User: The target is a molluscan Complex 1 LYR protein domain-containing protein.

Target sequence: MNHQYSKALSLYRALIRKGHTLRLTDKDFYLKRVRKEFEKNRNLADEAQIQKCIEKGEELMKRDNIM

Starting antibody Fv, each chain numbered sequentially: VH: QVQLPESGPRLVKPSETLSLTCSVSGESISSSSYYWTWIRQHPGKGLEWIGNIHYSGSTNYSPSLKTRLTISIDTSKNQFYLRLNSATAADTAVYYCARAQSFFFGSFSFSIGLDVWGQGTTVTVSS VL: DIVMTQSPLSLPVTPGEPASISCRSSQSDPELRDGVTVDWYLQKPGQSPQLLIYLIDIPYSGVPDRFSGSGSGTYFTLKISRVEAEDVGVYYCMQSFPGLPTFGQGTKVEIK

Modelled complex:
């Protein structure tokens, strides 16, 4: 459980850092959306659901790097 | 522009309650996005985190102050408060209120970055 | 409680020189290392503290690019690539995960 929260924080940091590479007009919208998406998951308690959310975020990071 | 002025009595007698108000302007205190935080700084010393509150009423307290500490919020006045019971000279400090962004994931939450600070108010505990 | 230990506690500098401040966390659980969060703050003389770097290495809005953060595990660093006169003051690290937030003791940066 604590390991998954550490991974979620690492992912959150990576997503926030990616937002700092965006143009200013997109940056505020993007950062608010990232925070809101994580807030939507505040009621997850199932480790499988938590892991699935982490995996989807990691896939998004890989796709943007390919592009 | 968000501002967080602190207010309250500058002199508190030993054994009395130290009570401070942080008045939030420029945004609503009723936001799931933030923790509202108290920090203090003793004369000539470093920063000490005291505690915080989310607008939902959820609080976190420094273990060293927990037994004497109450942080509360009044969303209708856009204010949050510090009460520290049984004051001693060791509570003499500059008190700051500050805003932090919240992070929630599963049952886990914490504050990220104290990005807006008040100007600070000096409280002296002396007879 | 997590203890954050800063080094050095006093740092005299000449303008134009680089500066480096370290912060070590007493947190020792290897399963939590990836999620450790550290912020850096500057308190200029007579002012309230201000956020410089959050989440280890992300600069806050408006912070000059001469400031950078780094680190992992239990060891974290703030670097100033070229110190300017307005950078004098006391620098604090703060750990906000795991556990409740705690500040380091501060590092006083001053012009010699």

Expert: The structures are modeled, so every effect on binding is a prediction, not a measurement.

User: The first mutant combines heavy F108W and light I58L. Heavy F108 rests on target Y5, and light I58 on target I16, R17 and H20. How does it compare with the start?

Expert: It ranks about the same, so the start remains the reference. Heavy W108 reaches target Y5 and S6, while light L58 keeps I16 and R17 but loses H20. Both edits preserve hydrophobic character, which probably makes them tolerable.

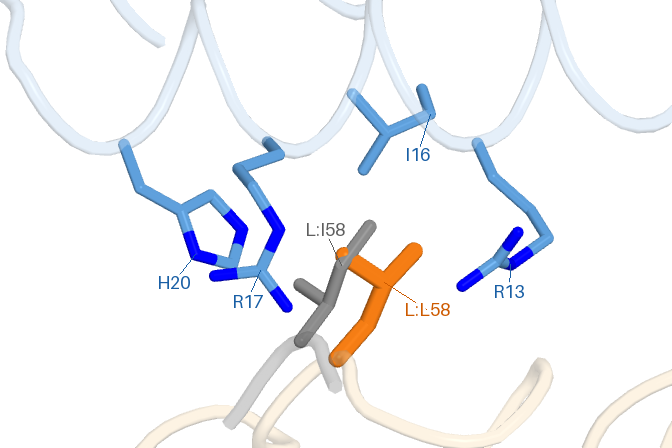
Light I58L beside target R13, I16, R17 and H20, with the old side chain gray, the new one orange and target residues blue. The close-ups each come from a single predicted structure, whose polar contacts are dashed; the text counts only contacts that most of the models share.

User: What if heavy F108W, at target Y5, comes with light I56D, where the isoleucine lies against target R13?

Expert: That mutant ranks lower and cannot be placed reliably. Since the tryptophan was tolerated before, suspicion falls on the aspartate. A nearby arginine may not compensate for losing nonpolar contact.

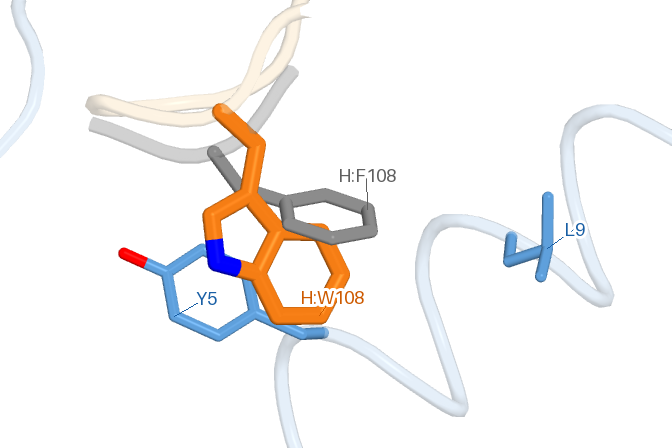
Heavy F108W with target Y5 and L9.

User: Heavy I112 leans on target Y12. What does I112N do?

Expert: It ranks higher and becomes the reference. Heavy N112 makes no lasting target contact, but heavy Y34 gains target K32, heavy F104 forms a backbone hydrogen bond with target E39, and light L55 reaches target I16. The benefit may be indirect, through how the CDR-H3 loop settles.

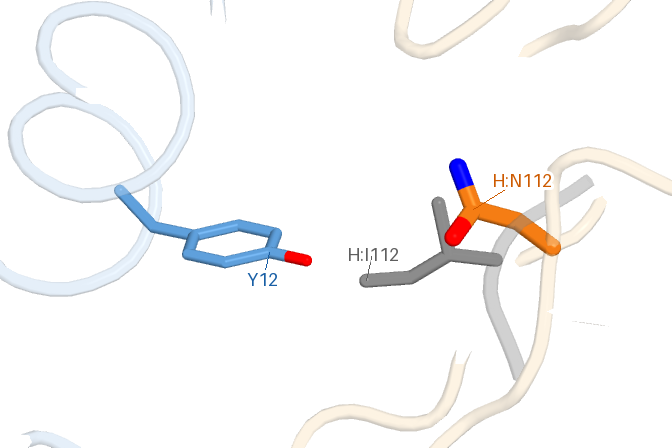
Heavy I112N beside target Y12.

User: How about light T37Y with light L55W? T37 grazes target L9, while L55 contacts target Y12, R13 and I16 and has a backbone hydrogen bond to R13.

Expert: The pair ranks far lower, with no dependable binding geometry. Two bulky rings may crowd this helix face, though their effects cannot be separated.

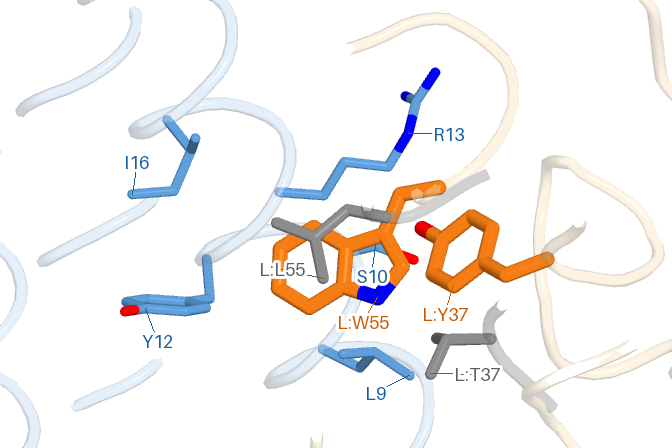
Light L55W and T37Y with target L9, S10, Y12, R13 and I16.

User: Take heavy Y34L, F103M and F108V with light E31L. Heavy Y34 touches target K32, heavy F103 target Y12 and F38, and heavy F108 target Y5. Light E31 shares a backbone hydrogen bond with target M1.

Expert: This mutant falls far below the reference, and its placement is uncertain. Removing three aromatic rings plausibly strips away too much contact surface, but no single edit can be blamed.

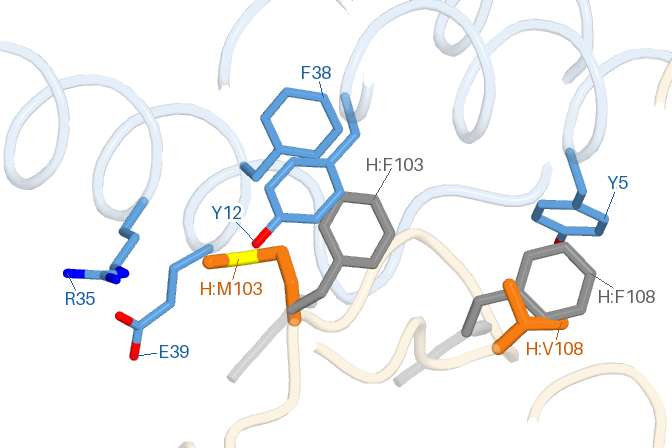
Heavy F103M and F108V with target Y5, Y12, R35, F38 and E39.

User: And light E31D alone, at that backbone bond to target M1?

Expert: The ranking holds level, and the reference stays. Light D31 keeps the charge but only skims target M1 and N2, suggesting that the bond to the chain's tip matters little.

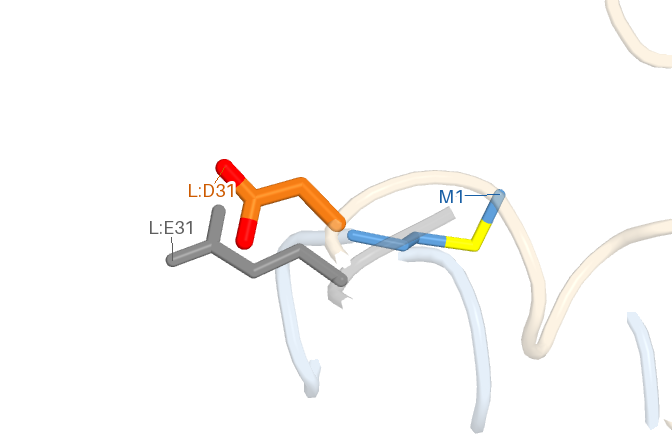
Light E31D near target M1.

User: What about heavy S102K with heavy F104H? S102 brushes target Y12 and R35. F104 lies against target E39 and R42, with a backbone bond to E39.

Expert: They rank lower, and the model finds no convincing arrangement. Lysine may be repelled by target R35, or histidine may cover E39 and R42 less well than phenylalanine.

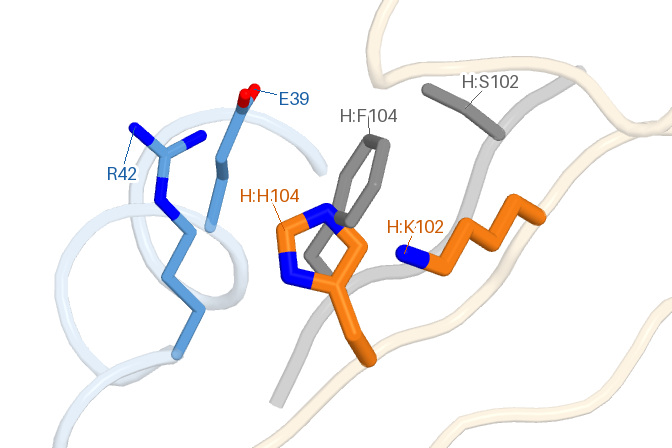
Heavy F104H and S102K with target E39 and R42.

User: Neither heavy H54 nor light P98 consistently touches the target. What happens with heavy H54Y and light P98Q?

Expert: The mutant ranks higher, and both edits enter the reference. Heavy Y54 just reaches target E39, and light Q98 stays out of contact. Elsewhere, heavy S33 gains target R35 and the heavy S102 backbone bonds to target Y12, while two hydrogen bonds to E39 disappear. These exchanges do not clearly explain the gain.

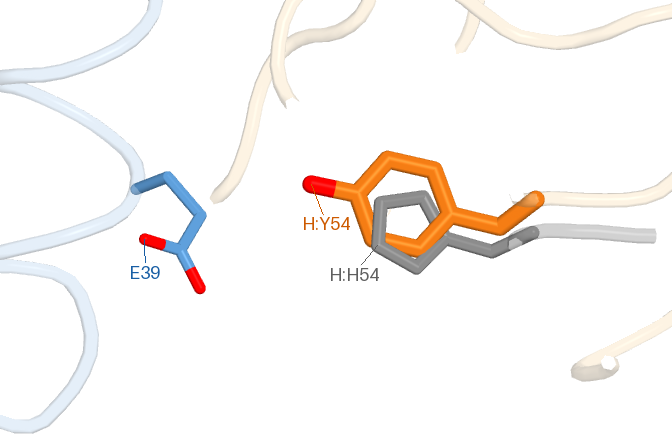
Heavy H54Y near target E39.

User: Heavy F103 now sits among target L9, Y12 and F38. How does F103E fare?

Expert: It ranks far lower. Heavy E103 keeps target Y12 and forms a salt bridge with R35, but loses L9 and F38 as the antibody repositions. The ion pair apparently cannot repay the cost of putting a charge into a hydrophobic site.

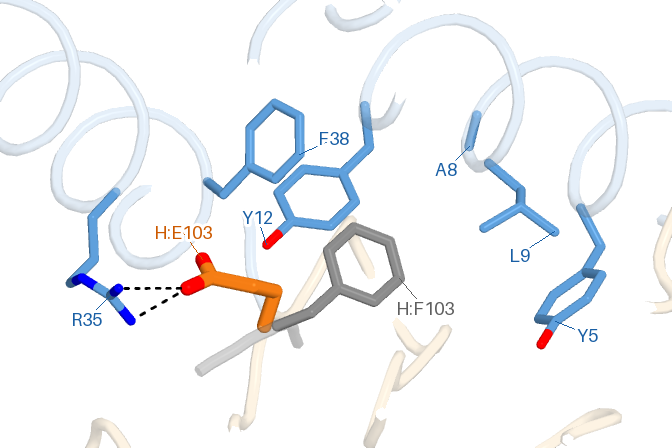
Heavy F103E with target Y5, A8, L9, Y12, R35 and F38.

User: Consider heavy S32Y with light L55E. The serine grazes target K36, and the leucine covers target Y12, R13 and I16.

Expert: Together they rank lower. In a shifted complex, heavy Y32 meets target R35, K36 and E39, while light E55 forms a salt bridge with target R13 and a backbone bond to R17. Losing the leucine's cover of Y12 and I16 may outweigh these additions, though either edit could be responsible.

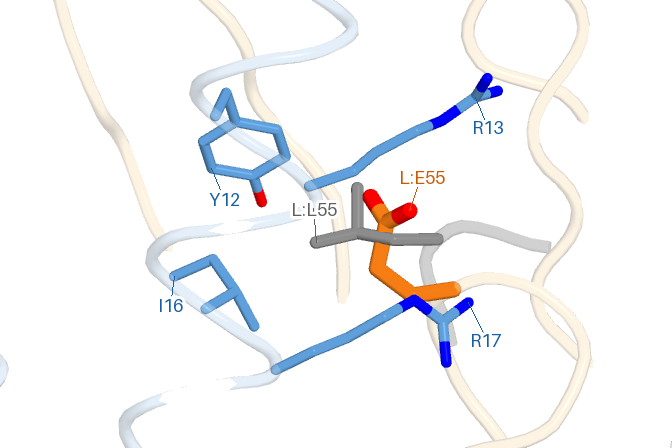
Light L55E with target Y12, R13, I16 and R17.

User: What about heavy L114M with light L32I, V36K and T37L? Only light T37 has any regular contact, lightly touching target L9 and R13.

Expert: This set ranks far higher, and all four edits carry forward. Light L37 nestles against target L9 and Y12, light I32 brushes target S6, light K36 brushes target L9, and heavy M114 makes no lasting contact. The antibody reseats, bringing heavy Y54 onto target R42 and heavy Y55 into a hydrogen bond with target E39. Leucine plausibly suits the hydrophobic patch better than threonine, but the credit belongs to the group.

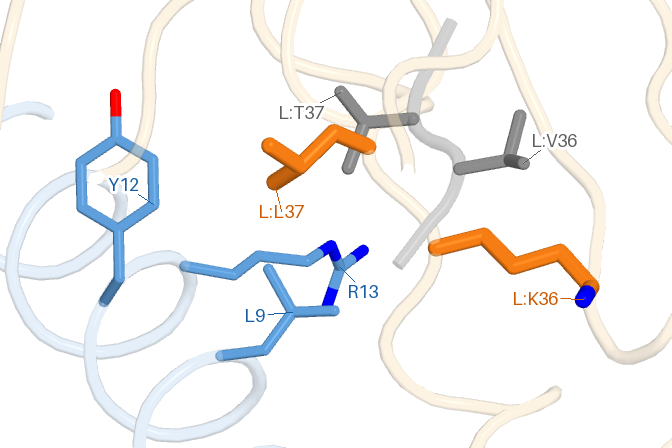
Light T37L and V36K with target L9, Y12 and R13.

User: Heavy F104 still lies across target E39 and R42. What does F104N give?

Expert: A far lower rank. Heavy N104 only skims target F38, E39 and R42, and the bond from heavy Y55 to target E39 is lost. A broad ring probably covers the carbon stretches of those charged side chains in a way a small amide cannot.

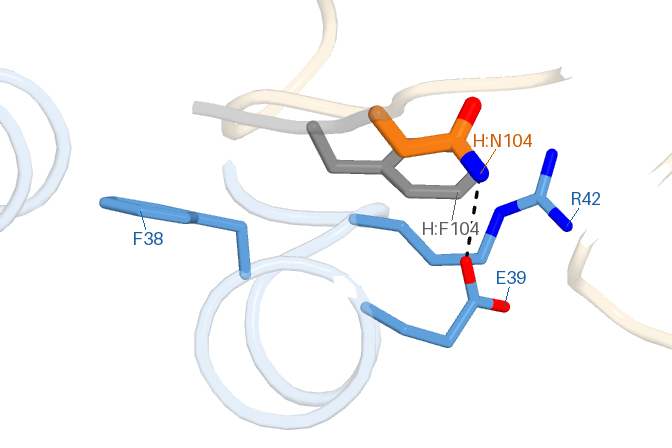
Heavy F104N with target F38, E39 and R42.

User: And heavy F108R with light P59H? The phenylalanine now contacts target Q4, Y5 and I50, and the proline just touches target H20.

Expert: The mutant ranks far lower. Heavy R108 retains only target Y5, light H59 still grazes target H20, and the antibody moves, losing its CDR-H2 contacts with target E39 and R42. Arginine likely fits poorly beside I50, although the proline edit may contribute.

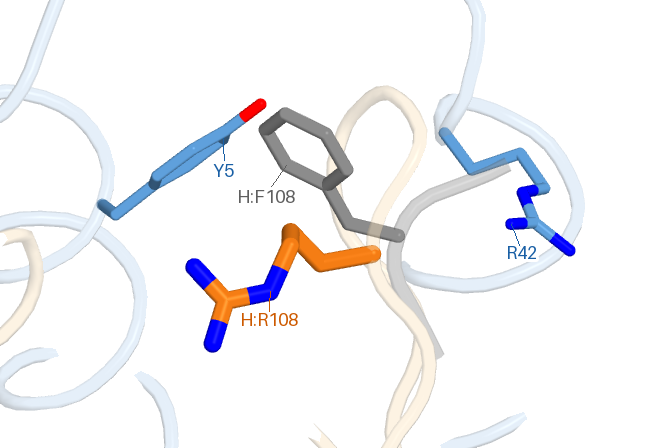
Heavy F108R with target Y5 and R42, the old binder overlaid on the new pose.

User: Heavy Q101 rests against target R35 and hydrogen-bonds to it. How does Q101H do?

Expert: Its rank is essentially unchanged, so the reference keeps glutamine. Heavy H101 holds the contact without the hydrogen bond, which therefore seems dispensable.

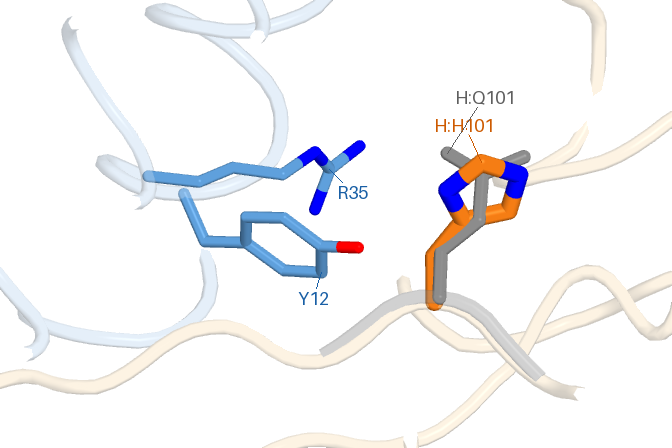
Heavy Q101H with target Y12 and R35.

User: Suppose heavy Y54H and F104W join light E31S and G99I. Heavy Y54 touches target R42, and heavy F104 target E39 and R42. Light E31 contacts target H3 and bonds to S6 through backbone, while light G99 grazes target Y5.

Expert: That combination ranks far lower. Heavy W104 keeps both partners, but heavy H54 only brushes target E39, light S31 only brushes target N2, and light I99 has no lasting contact. The complex rearranges, breaking the bond from heavy Y55 to target E39. Several small losses may add up.

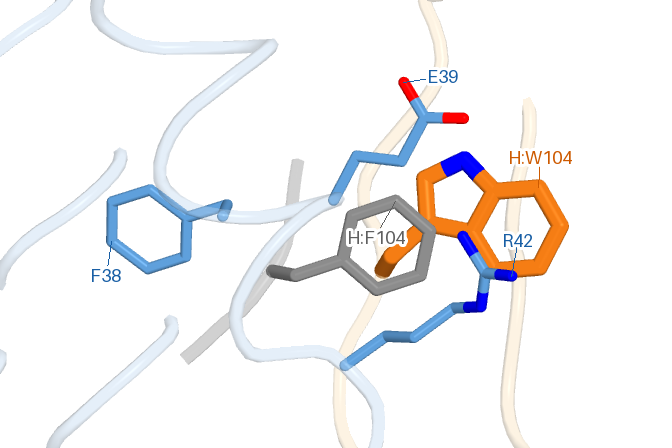
Heavy F104W with target F38, E39 and R42.

User: What of heavy S107N with light Y54F? The serine makes backbone bonds with target R42 and L44 and touches A45. The tyrosine rests on target I16 and hydrogen-bonds to H20.

Expert: These rank far below the reference. Heavy N107 contacts target N43 and L44 but keeps only the L44 bond. Light F54, lacking the hydroxyl, loses target H20 and scarcely meets I16. Either loss could explain the drop.

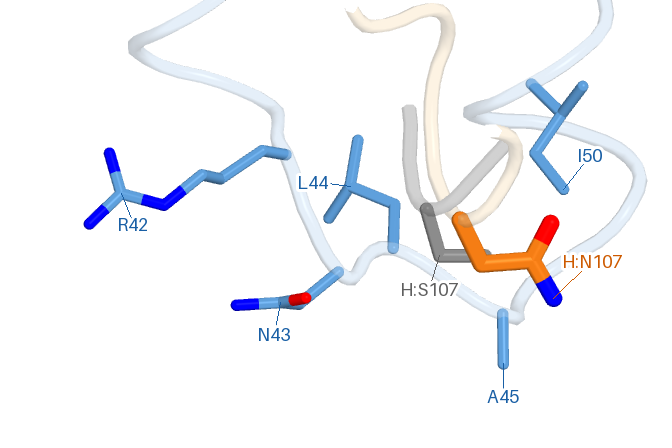
Heavy S107N with target R42, N43, L44, A45 and I50.

User: Which design is best overall, and what does this target want?

Expert: The best carries heavy H54Y, I112N and L114M with light L32I, V36K, T37L and P98Q. It ranks far higher than the start, with a confidently modeled interface.

Final sequence: VH: QVQLPESGPRLVKPSETLSLTCSVSGESISSSSYYWTWIRQHPGKGLEWIGNIYYSGSTNYSPSLKTRLTISIDTSKNQFYLRLNSATAADTAVYYCARAQSFFFGSFSFSNGMDVWGQGTTVTVSS VL: DIVMTQSPLSLPVTPGEPASISCRSSQSDPEIRDGKLVDWYLQKPGQSPQLLIYLIDIPYSGVPDRFSGSGSGTYFTLKISRVEAEDVGVYYCMQSFQGLPTFGQGTKVEIK

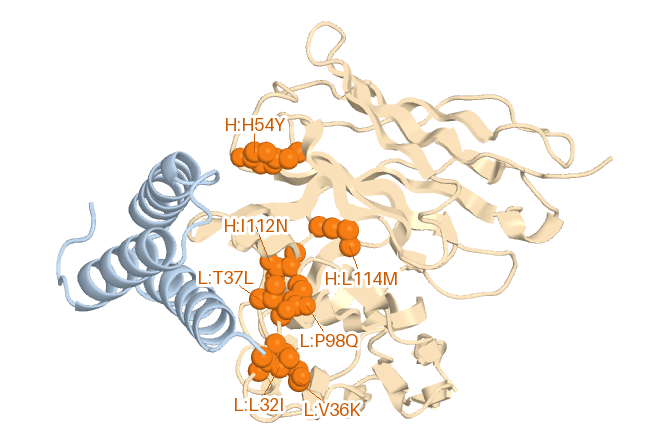
The whole final complex, with the target pale blue, the binder pale orange and side chains that differ from the start as orange spheres.

The predictions favor an aromatic CDR-H3 against the target's helices. Heavy F103 covers target Y12, L15, V34, R35 and F38, heavy F104 spans target E39 and R42, and heavy F108 meets target Q4, Y5 and I50. Heavy F105 and F110, never edited, add contacts around target A8 and Y12.

On the light chain, they favor aliphatic side chains: L37 against target L9 and Y12, and L55, I56 and I58 along the helix from target Y12 to H20. Polar contacts complete the modeled fit, with heavy Y55 bonding to target E39, heavy N112 now to target Y12, the heavy S107 backbone to the target's R42–L44 loop, light Y54 to target H20, and light D57 pairing with target R13 and R17.

Conservative edits at light 31 and heavy 101 appear tolerated. The predictions argue against small polar residues at heavy 104 and, less certainly, against bulky rings at light 37 and 55 together. Above all, they disfavor trading hydrophobic contact for charge, even where a salt bridge to a target arginine forms.